Mutating a nanobody against RimM

The target is RimM, a ribosome maturation factor from Gammaproteobacteria, and the binder is a nanobody. Every structure and every effect on binding described here comes from computation, not experiment.

Target sequence: MAGTAPHRHVVLGRVHGLFGVRGWVKVYSYTRPAEAILDYDRWWIGNEGARRCYQVVDGRVQGKTLVARLADDDGQPLPDRDAAVELLDLDIAVERADMPDPEPGEYYWFDLIGLKVVTVDDIDLGQVKAMMETGANDVLVVQGDRERLIPLVVDEYVMSVDLEAGVMTVDWDPDF

Starting nanobody: EVQLVESGGGLVQAGGSLRLSCVASGITISNNIMAWYRQPPGNERDWVATIYQEYTLYADSVKGRFTVSRDNAKNTLYLQMNSLEPEDTATYYCWDQNNNIWGQGTLVTVSS

Predicted structure:
Amino acid sequence: MAGTAPHRHVVLGRVHGLFGVRGWVKVYSYTRPAEAILDYDRWWIGNEGARRCYQVVDGRVQGKTLVARLADDDGQPLPDRDAAVELLDLDIAVERADMPDPEPGEYYWFDLIGLKVVTVDDIDLGQVKAMMETGANDVLVVQGDRERLIPLVVDEYVMSVDLEAGVMTVDWDPDF
Amino acid sequence: EVQLVESGGGLVQAGGSLRLSCVASGITISNNIMAWYRQPPGNERDWVATIYQEYTLYADSVKGRFTVSRDNAKNTLYLQMNSLEPEDTATYYCWDQNNNIWGQGTLVTVSS
């Protein structure tokens, strides 16, 4: 990838339901903590390739759920419940550029998925297909000739991540 | 409507066993990354186990005592808990990572 990066969207949640009658929606957040999705003042809602921009004009934790009030990109609040119904079960994304840099040694899953994975001996293990959450470490699901589960432990199993080159280097026995 | 419903919790004496079930409806879980978490009273949620295809992963505190499994024909996730200890007392939740959907939880109480 050369030159100006395109607007990349990162899915951070999903519209999970409606709240009240004034265009509030319930939000299921994938962020940690869950309310961090409310720190973004613009959300791109829809399927990939068909997302529309909405302004987040208000949001809060409501009991065990997150709620947000949305306006269209002209600042007009959603007019009624029917407009909000059209958003149900759609992804909520933000622009990658609006996301803060991760802490050193931490990575966004979005940045890792799709990377080529090679061993320290230049053996190609395939690509990061998915991430698994566990209480101990996140785990890379690496798809090559077979799937491998590699713990995301920087400086133990993951030796380097070069996002510009699209390559992750791991200290891993390819026969495992 | 998509939901996960846990069952099988209850009161059991230390050293005992329970099997938890998590029935999925509105989604098919056979190819999903599925997990069990637990929340002890007054504490934060802790990871217990994850299953993906033929792979299973366990927290150190339950390794050797708990077994996660899945019955794809019944669209159901299981957690077999053996050699239960009072420290296993918690509300147990199943989680579908792919859809980011949690169940309502089922309470397990292990008495000494």

Residues are numbered sequentially along each chain, not by an antibody scheme. The site on the target includes a stretch from K129 to G135, the strand residues V141, E147 and L149, and the aromatics Y28, Y30 and W109. The nanobody initially meets it with all three CDR loops and some framework residues. Each variant mutates the current lead, the best design so far, and is compared with it.

1. Problem: Is I33V+N100V predicted to give the target a stronger partner than the current lead? Solution: No, a weaker one. V33 in CDR1 still rests against the target's M132. In CDR3, N100 hydrogen-bonds to the target's Y28 and lies against Y28 and Y30, whereas V100 keeps only Y30. Losing Y28 may be the cost, though the mutations are not separated.

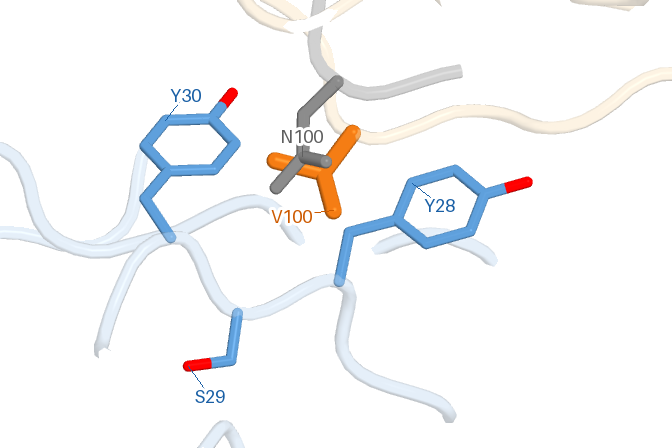
N100V beside the target's Y28 and Y30, with the old side chain gray, the new one orange and target residues blue. Dashes in these pictures mark polar contacts in a single prediction; the text goes by what most predictions agree on, which may be fewer bonds.

2. Problem: Does Y52Q+Y55K+L57K render the binder less effective in the model? Solution: Yes, far less effective. In the lead's CDR2, Y52 hydrogen-bonds to the target's K129 and E147 and covers M132 and V141, while Y55 meets L149 and the E147 backbone. L57 grazes the target nearby. The variant cannot be placed reliably, but three polar replacements plausibly suit this partly hydrophobic surface poorly.

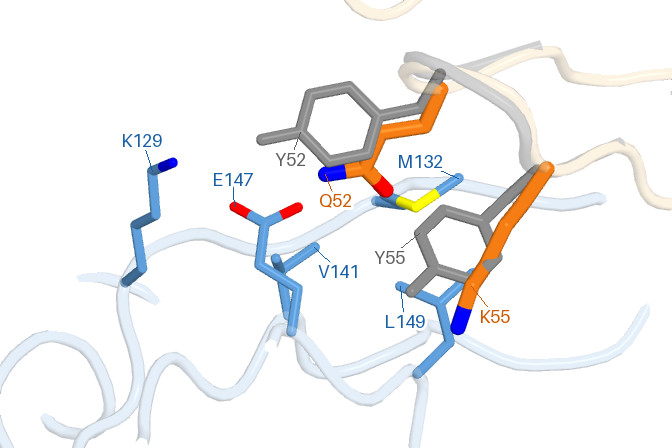
Y52Q and Y55K, laid onto the lead's pose, near the target's K129, M132, V141, E147 and L149.

3. Problem: Might Y52V+Q97P make this a weaker predicted binder? Solution: Yes, much weaker. Valine cannot form the side-chain hydrogen bonds of Y52, and proline cannot reproduce those from Q97 in CDR3 to the backbone of the target's M131 and E133. With no dependable model of the complex, either loss could be responsible.

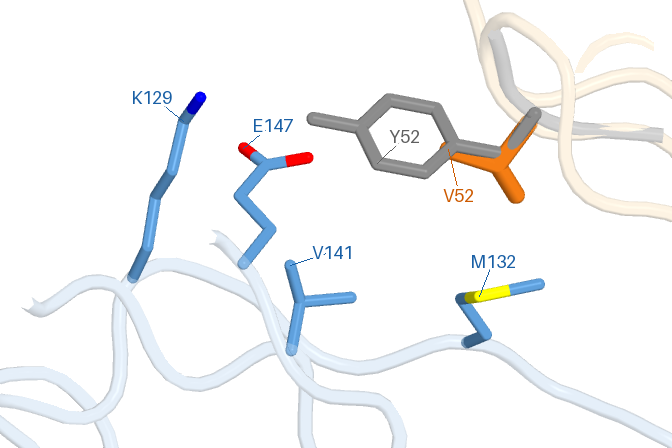
Y52V, laid onto the lead's pose, near the target's K129, M132, V141 and E147.

4. Problem: Does I33P+Y52D+N99K compromise computed binding relative to the current lead? Solution: Yes, severely. No convincing pose emerges. Aspartate at 52 would bring negative charge toward the target's E147, and proline might distort CDR1 where I33 meets the target's M132. N99 has no steady contact to lose.

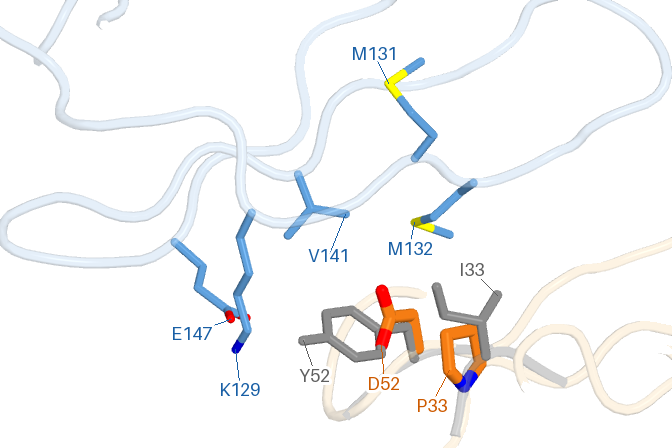
Y52D and I33P, laid onto the lead's pose, near the target's K129, M132, V141 and E147.

5. Problem: Is predicted binding diminished in the Y55W+L57Y variant? Solution: Yes, diminished. Both CDR2 side chains grow, one beside the target's E147 and L149, the other near M132, T134 and V139. Crowding is a reasonable guess, but the variant's placement is too uncertain to show it.

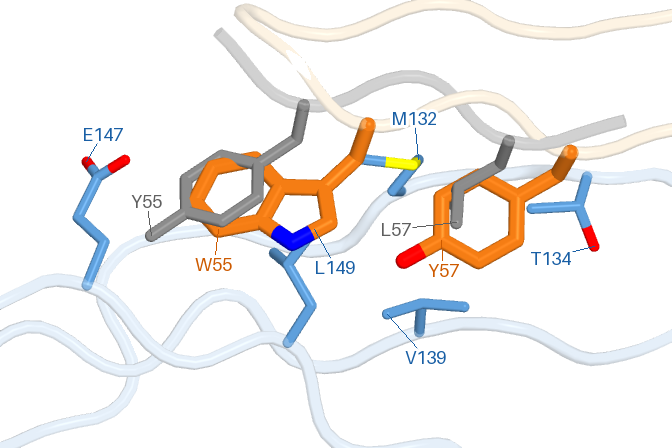
L57Y and Y55W with the target's M132, T134, V139, E147 and L149.

6. Problem: Should we expect Y52W+N100I+I101W to give the target a stronger partner? Solution: No, a far weaker one. Tryptophan lacks the hydroxyl of Y52, and isoleucine lacks the amide with which N100 can bond to the target's Y28. I101 makes no lasting contact. These are only possible explanations, since the model finds no trustworthy arrangement.

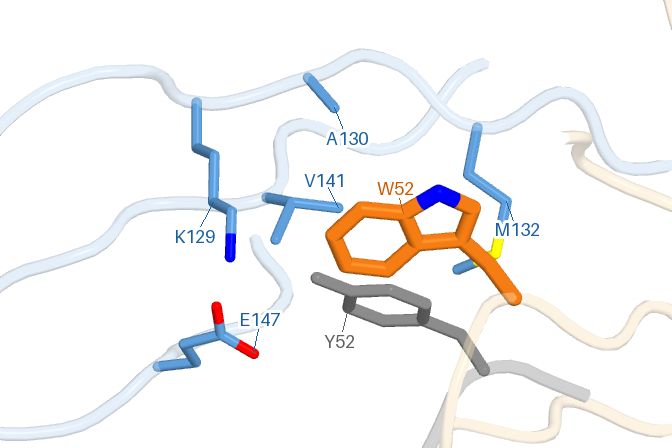
Y52W near the target's K129, M132, V141 and E147.

7. Problem: Does N100Y render the binder less effective, as modelled? Solution: No, more effective. Y100 gives up the hydrogen bonds to the target's Y28 but stays against Y28 and Y30, and its backbone now bonds to the target's R14. A broad ring probably suits these aromatic neighbours. Elsewhere, the binder's Y55 gains contact with E147 and its Y37 loses a bond to E133. This variant becomes the current lead.

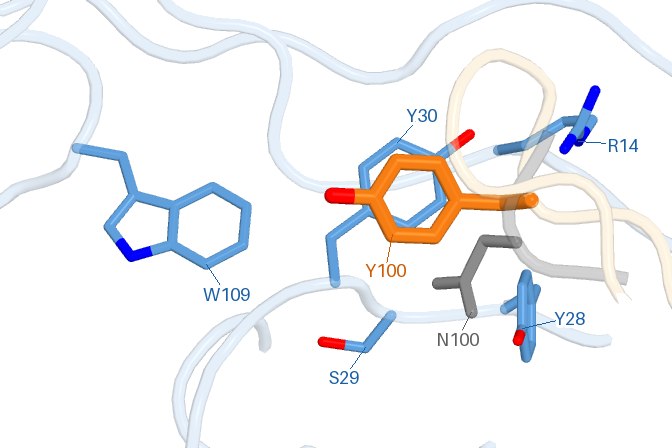
N100Y among the target's R14, Y28, Y30 and W109.

8. Problem: Could T50S make this a weaker binder in the prediction? Solution: Not weaker, just about equivalent. T50 in CDR2 leans on the target's M132, while the smaller serine only brushes M132 and E133. The binder's L57 picks up the target's V139. The threonine methyl seems dispensable, and the lead is unchanged.

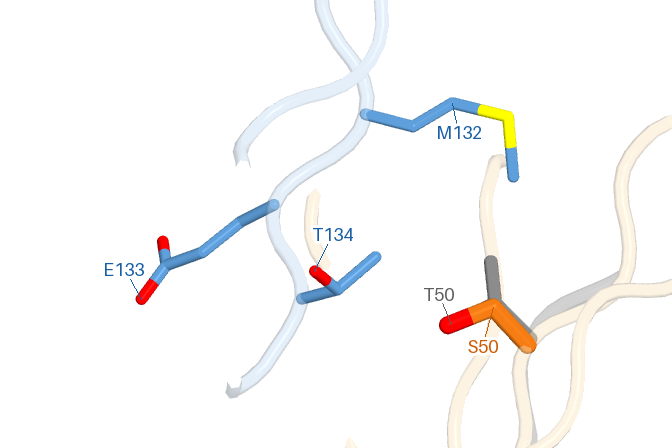
T50S beside the target's M132, E133 and T134.

9. Problem: Does N99S+Y100R compromise predicted binding? Solution: Yes, badly. N99 only skims the target's R14, but Y100 bonds to it and sits against Y28 and Y30. Arginine removes the ring and would put positive charge near R14. That may be the problem, although there is no reliable pose to check.

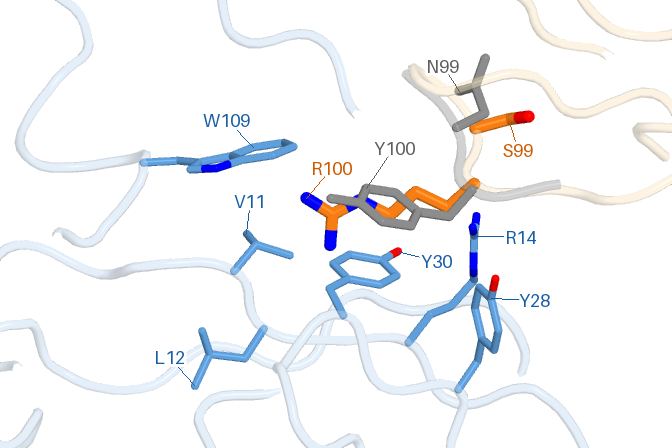
Y100R and N99S, laid onto the lead's pose, near the target's R14, Y28, Y30 and W109.

10. Problem: Is computed binding diminished in the T50V+L57K+N99L variant? Solution: Yes, greatly diminished. In the lead, T50 and L57 both touch the target's M132, and N99 is peripheral. The variant finds no credible placement. As in variant 2, lysine at 57 would bring charge to a hydrophobic spot, but neither variant tests it alone.

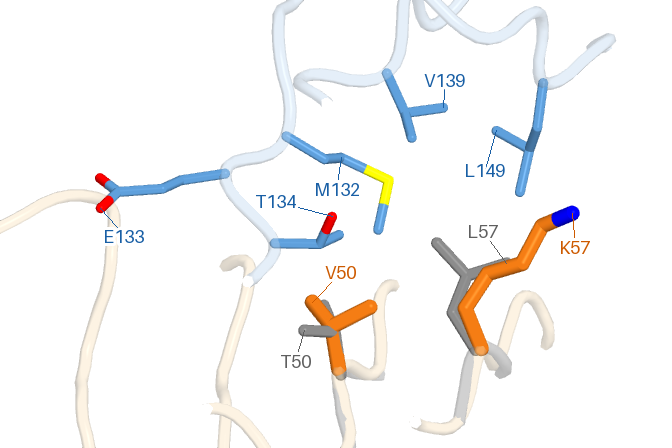
L57K and T50V, laid onto the lead's pose, near the target's M132, T134 and V139.

11. Problem: Does the model make Y52R+Y55F+Y100F a stronger partner for the target? Solution: No, a weaker one. R52 keeps the target's M132 and V141 and forms a salt bridge with E147, but loses the bond to K129. F55 retains L149 while losing E147, and F100 retains Y30 while losing R14 and Y28. One new salt bridge apparently cannot offset these losses.

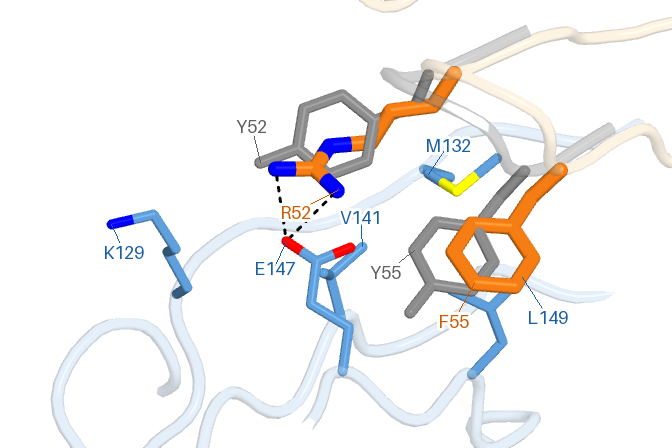
Y52R and Y55F with the target's K129, M132, V141, E147 and L149.

12. Problem: Is T50G+E54D+Y55L expected to render the binder less effective? Solution: No, more effective. L55 drops the tyrosine's hydrogen bond to the target's E147 backbone yet still fits against E147 and L149. Neither G50 nor the binder's Y52 now holds the target's M132, and its W47 loses G135. Position 54 has no steady contact before or after. The contacts, mostly losses, do not explain the gain. All three mutations enter the current lead.

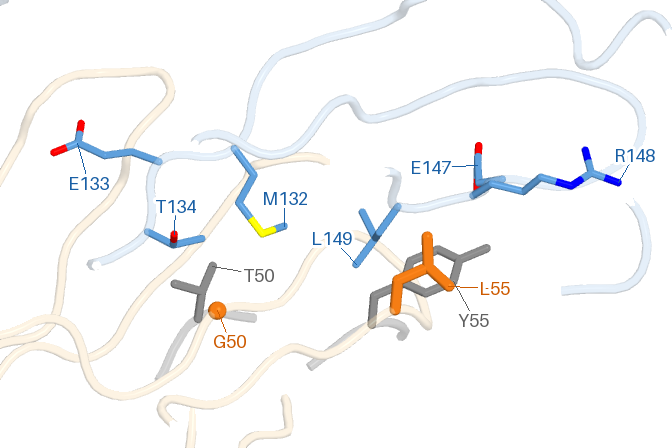
Y55L and T50G near the target's M132, E133, E147, R148 and L149.

13. Problem: Would I33V+Y52S make this a weaker predicted binder? Solution: Not weaker; stronger, in fact. V33 preserves contact with the target's M132. Y52 in this lead touches only the target's V141; serine keeps that and adds a hydrogen bond to E147. The binder's Q53 gains bonds to K129 and E147, and its W47 regains G135. A small hydroxyl side chain may let CDR2 settle closer, though serine is not tested alone. Both mutations are carried forward.

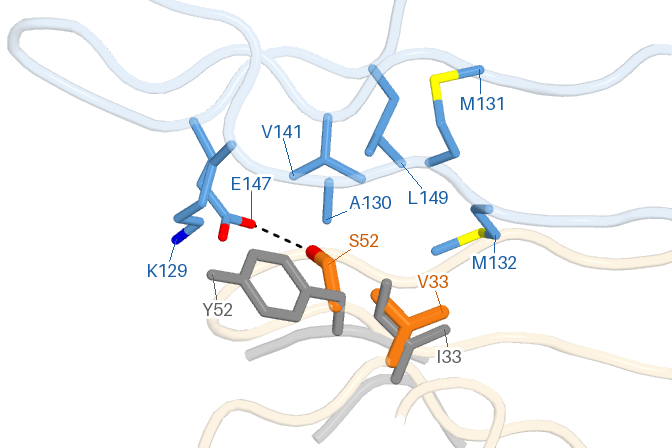
Y52S and I33V with the target's K129, M132, V141 and E147.

14. Problem: Does L55F compromise modelled binding relative to the current lead? Solution: Yes, it compromises it. Leucine nestles against the target's E147, R148 and L149, whereas phenylalanine misses R148. The binder's S52 also loses V141 and its Q53 loses the K129 bond. Despite new contacts with the target's A130 and E133, the larger ring seems to unsettle CDR2.

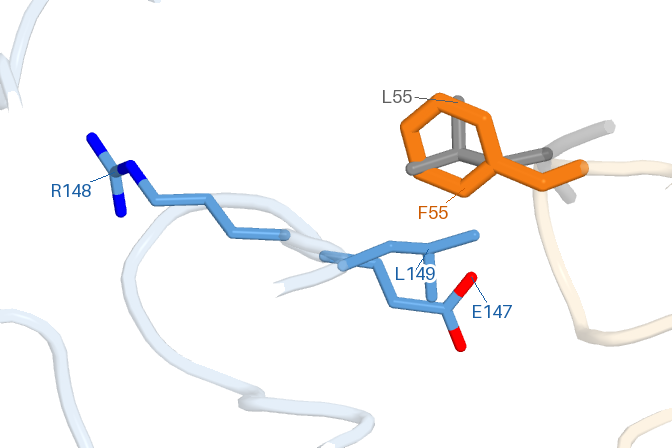
L55F beside the target's E147, R148 and L149.

15. Problem: Is predicted binding diminished in the S52V+D54H+L55Y variant? Solution: Yes, sharply diminished. All three original residues touch the target's E147, with D54 now bonding through its backbone despite the like charge. Valine removes the S52 hydroxyl, and tyrosine puts a ring back at 55. Either could matter, as could histidine, but the variant's position is unresolved.

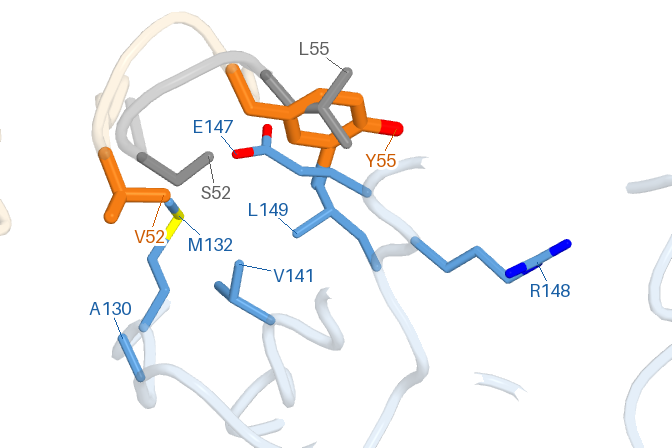
S52V and L55Y, laid onto the lead's pose, near the target's V141, E147, R148 and L149.

16. Problem: Is N32H predicted to give the target a stronger partner? Solution: No, a roughly equivalent one. Neither asparagine nor histidine at this CDR1 position contacts the target steadily, which probably explains the indifference. The lead keeps N32.

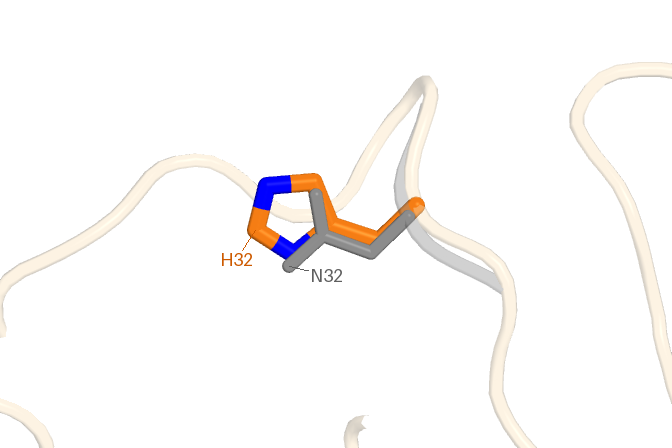
N32H, with no target residue close enough to draw.

17. Problem: Does N98D render the binder less effective in the calculation? Solution: No, about equally effective. This CDR3 position has no persistent contact in either form. The binder's Y37 regains its bond to the target's E133 without evident benefit, and the mutation is not kept.

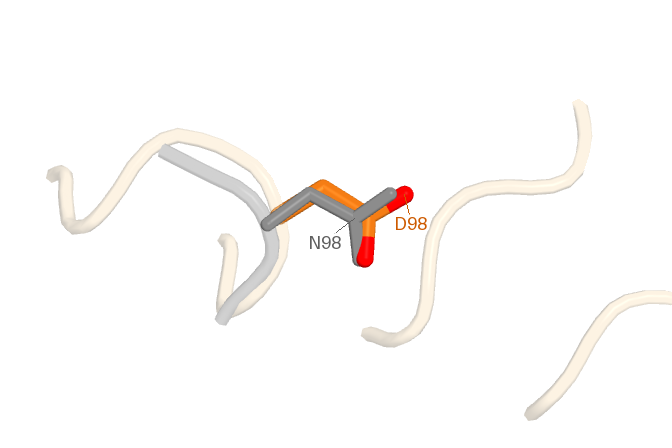
N98D, with no target residue near enough to show.

18. Problem: Might D54Y+Q97W+N99E make this a weaker binder in the model? Solution: Yes, far weaker. Y54 keeps the backbone bond to the target's E147, and E99 loses only glancing contacts. W97 still touches the target's W109 and M132 and also leans on E133, but forfeits the glutamine's bonds to the M131 and E133 backbone. That loss is a likely contributor, although the binder's W47, S52 and L57 also shed contacts.

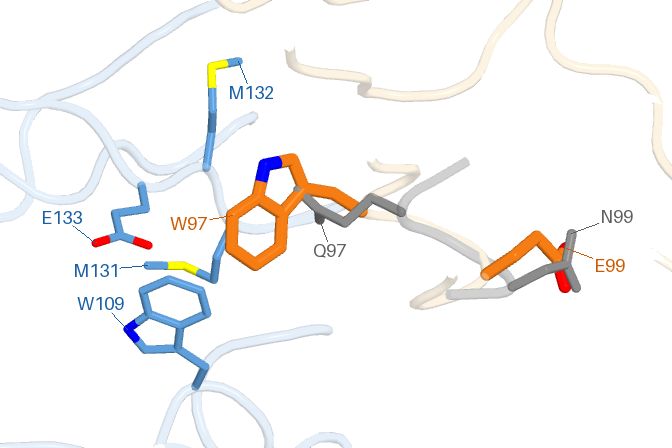
Q97W and N99E with the target's W109, M131, M132 and E133.

The best design overall is variant 13, which carries I33V+T50G+Y52S+E54D+Y55L+N100Y. It is predicted to bind far better than the start, with moderate confidence in the modelled interface.

Final nanobody: EVQLVESGGGLVQAGGSLRLSCVASGITISNNVMAWYRQPPGNERDWVAGISQDLTLYADSVKGRFTVSRDNAKNTLYLQMNSLEPEDTATYYCWDQNNYIWGQGTLVTVSS

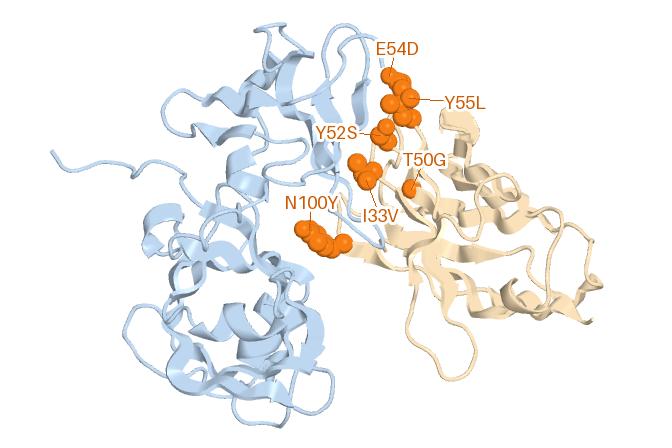
The whole final complex, with the target pale blue, the binder pale orange and side chains that differ from the start as orange spheres.

The predictions favor a binder that combines hydrophobic cover with hydrogen bonds along the target's M131 to G135 stretch. The binder's V33 and L57 meet M132, its W47 and W95 meet the following loop, and Q97 bonds to the target's backbone while touching W109. Near the target's K129, V141 and E147 to L149, they favor a compact CDR2, with serine at 52, Q53 free to hydrogen-bond and leucine at 55. At the target's R14, Y28 and Y30, they favor tyrosine over asparagine at binder position 100, with W102 bonding to Y28.

The clearest thing to avoid is phenylalanine in place of L55, which lowers predicted binding by itself. Replacing Q97, putting lysine or tyrosine at 57, valine at 52, or valine, isoleucine or arginine at 100 also looks unfavorable, though these appear only in combinations. The substitutions tried at 32 and 98, which lack steady target contacts, make little predicted difference.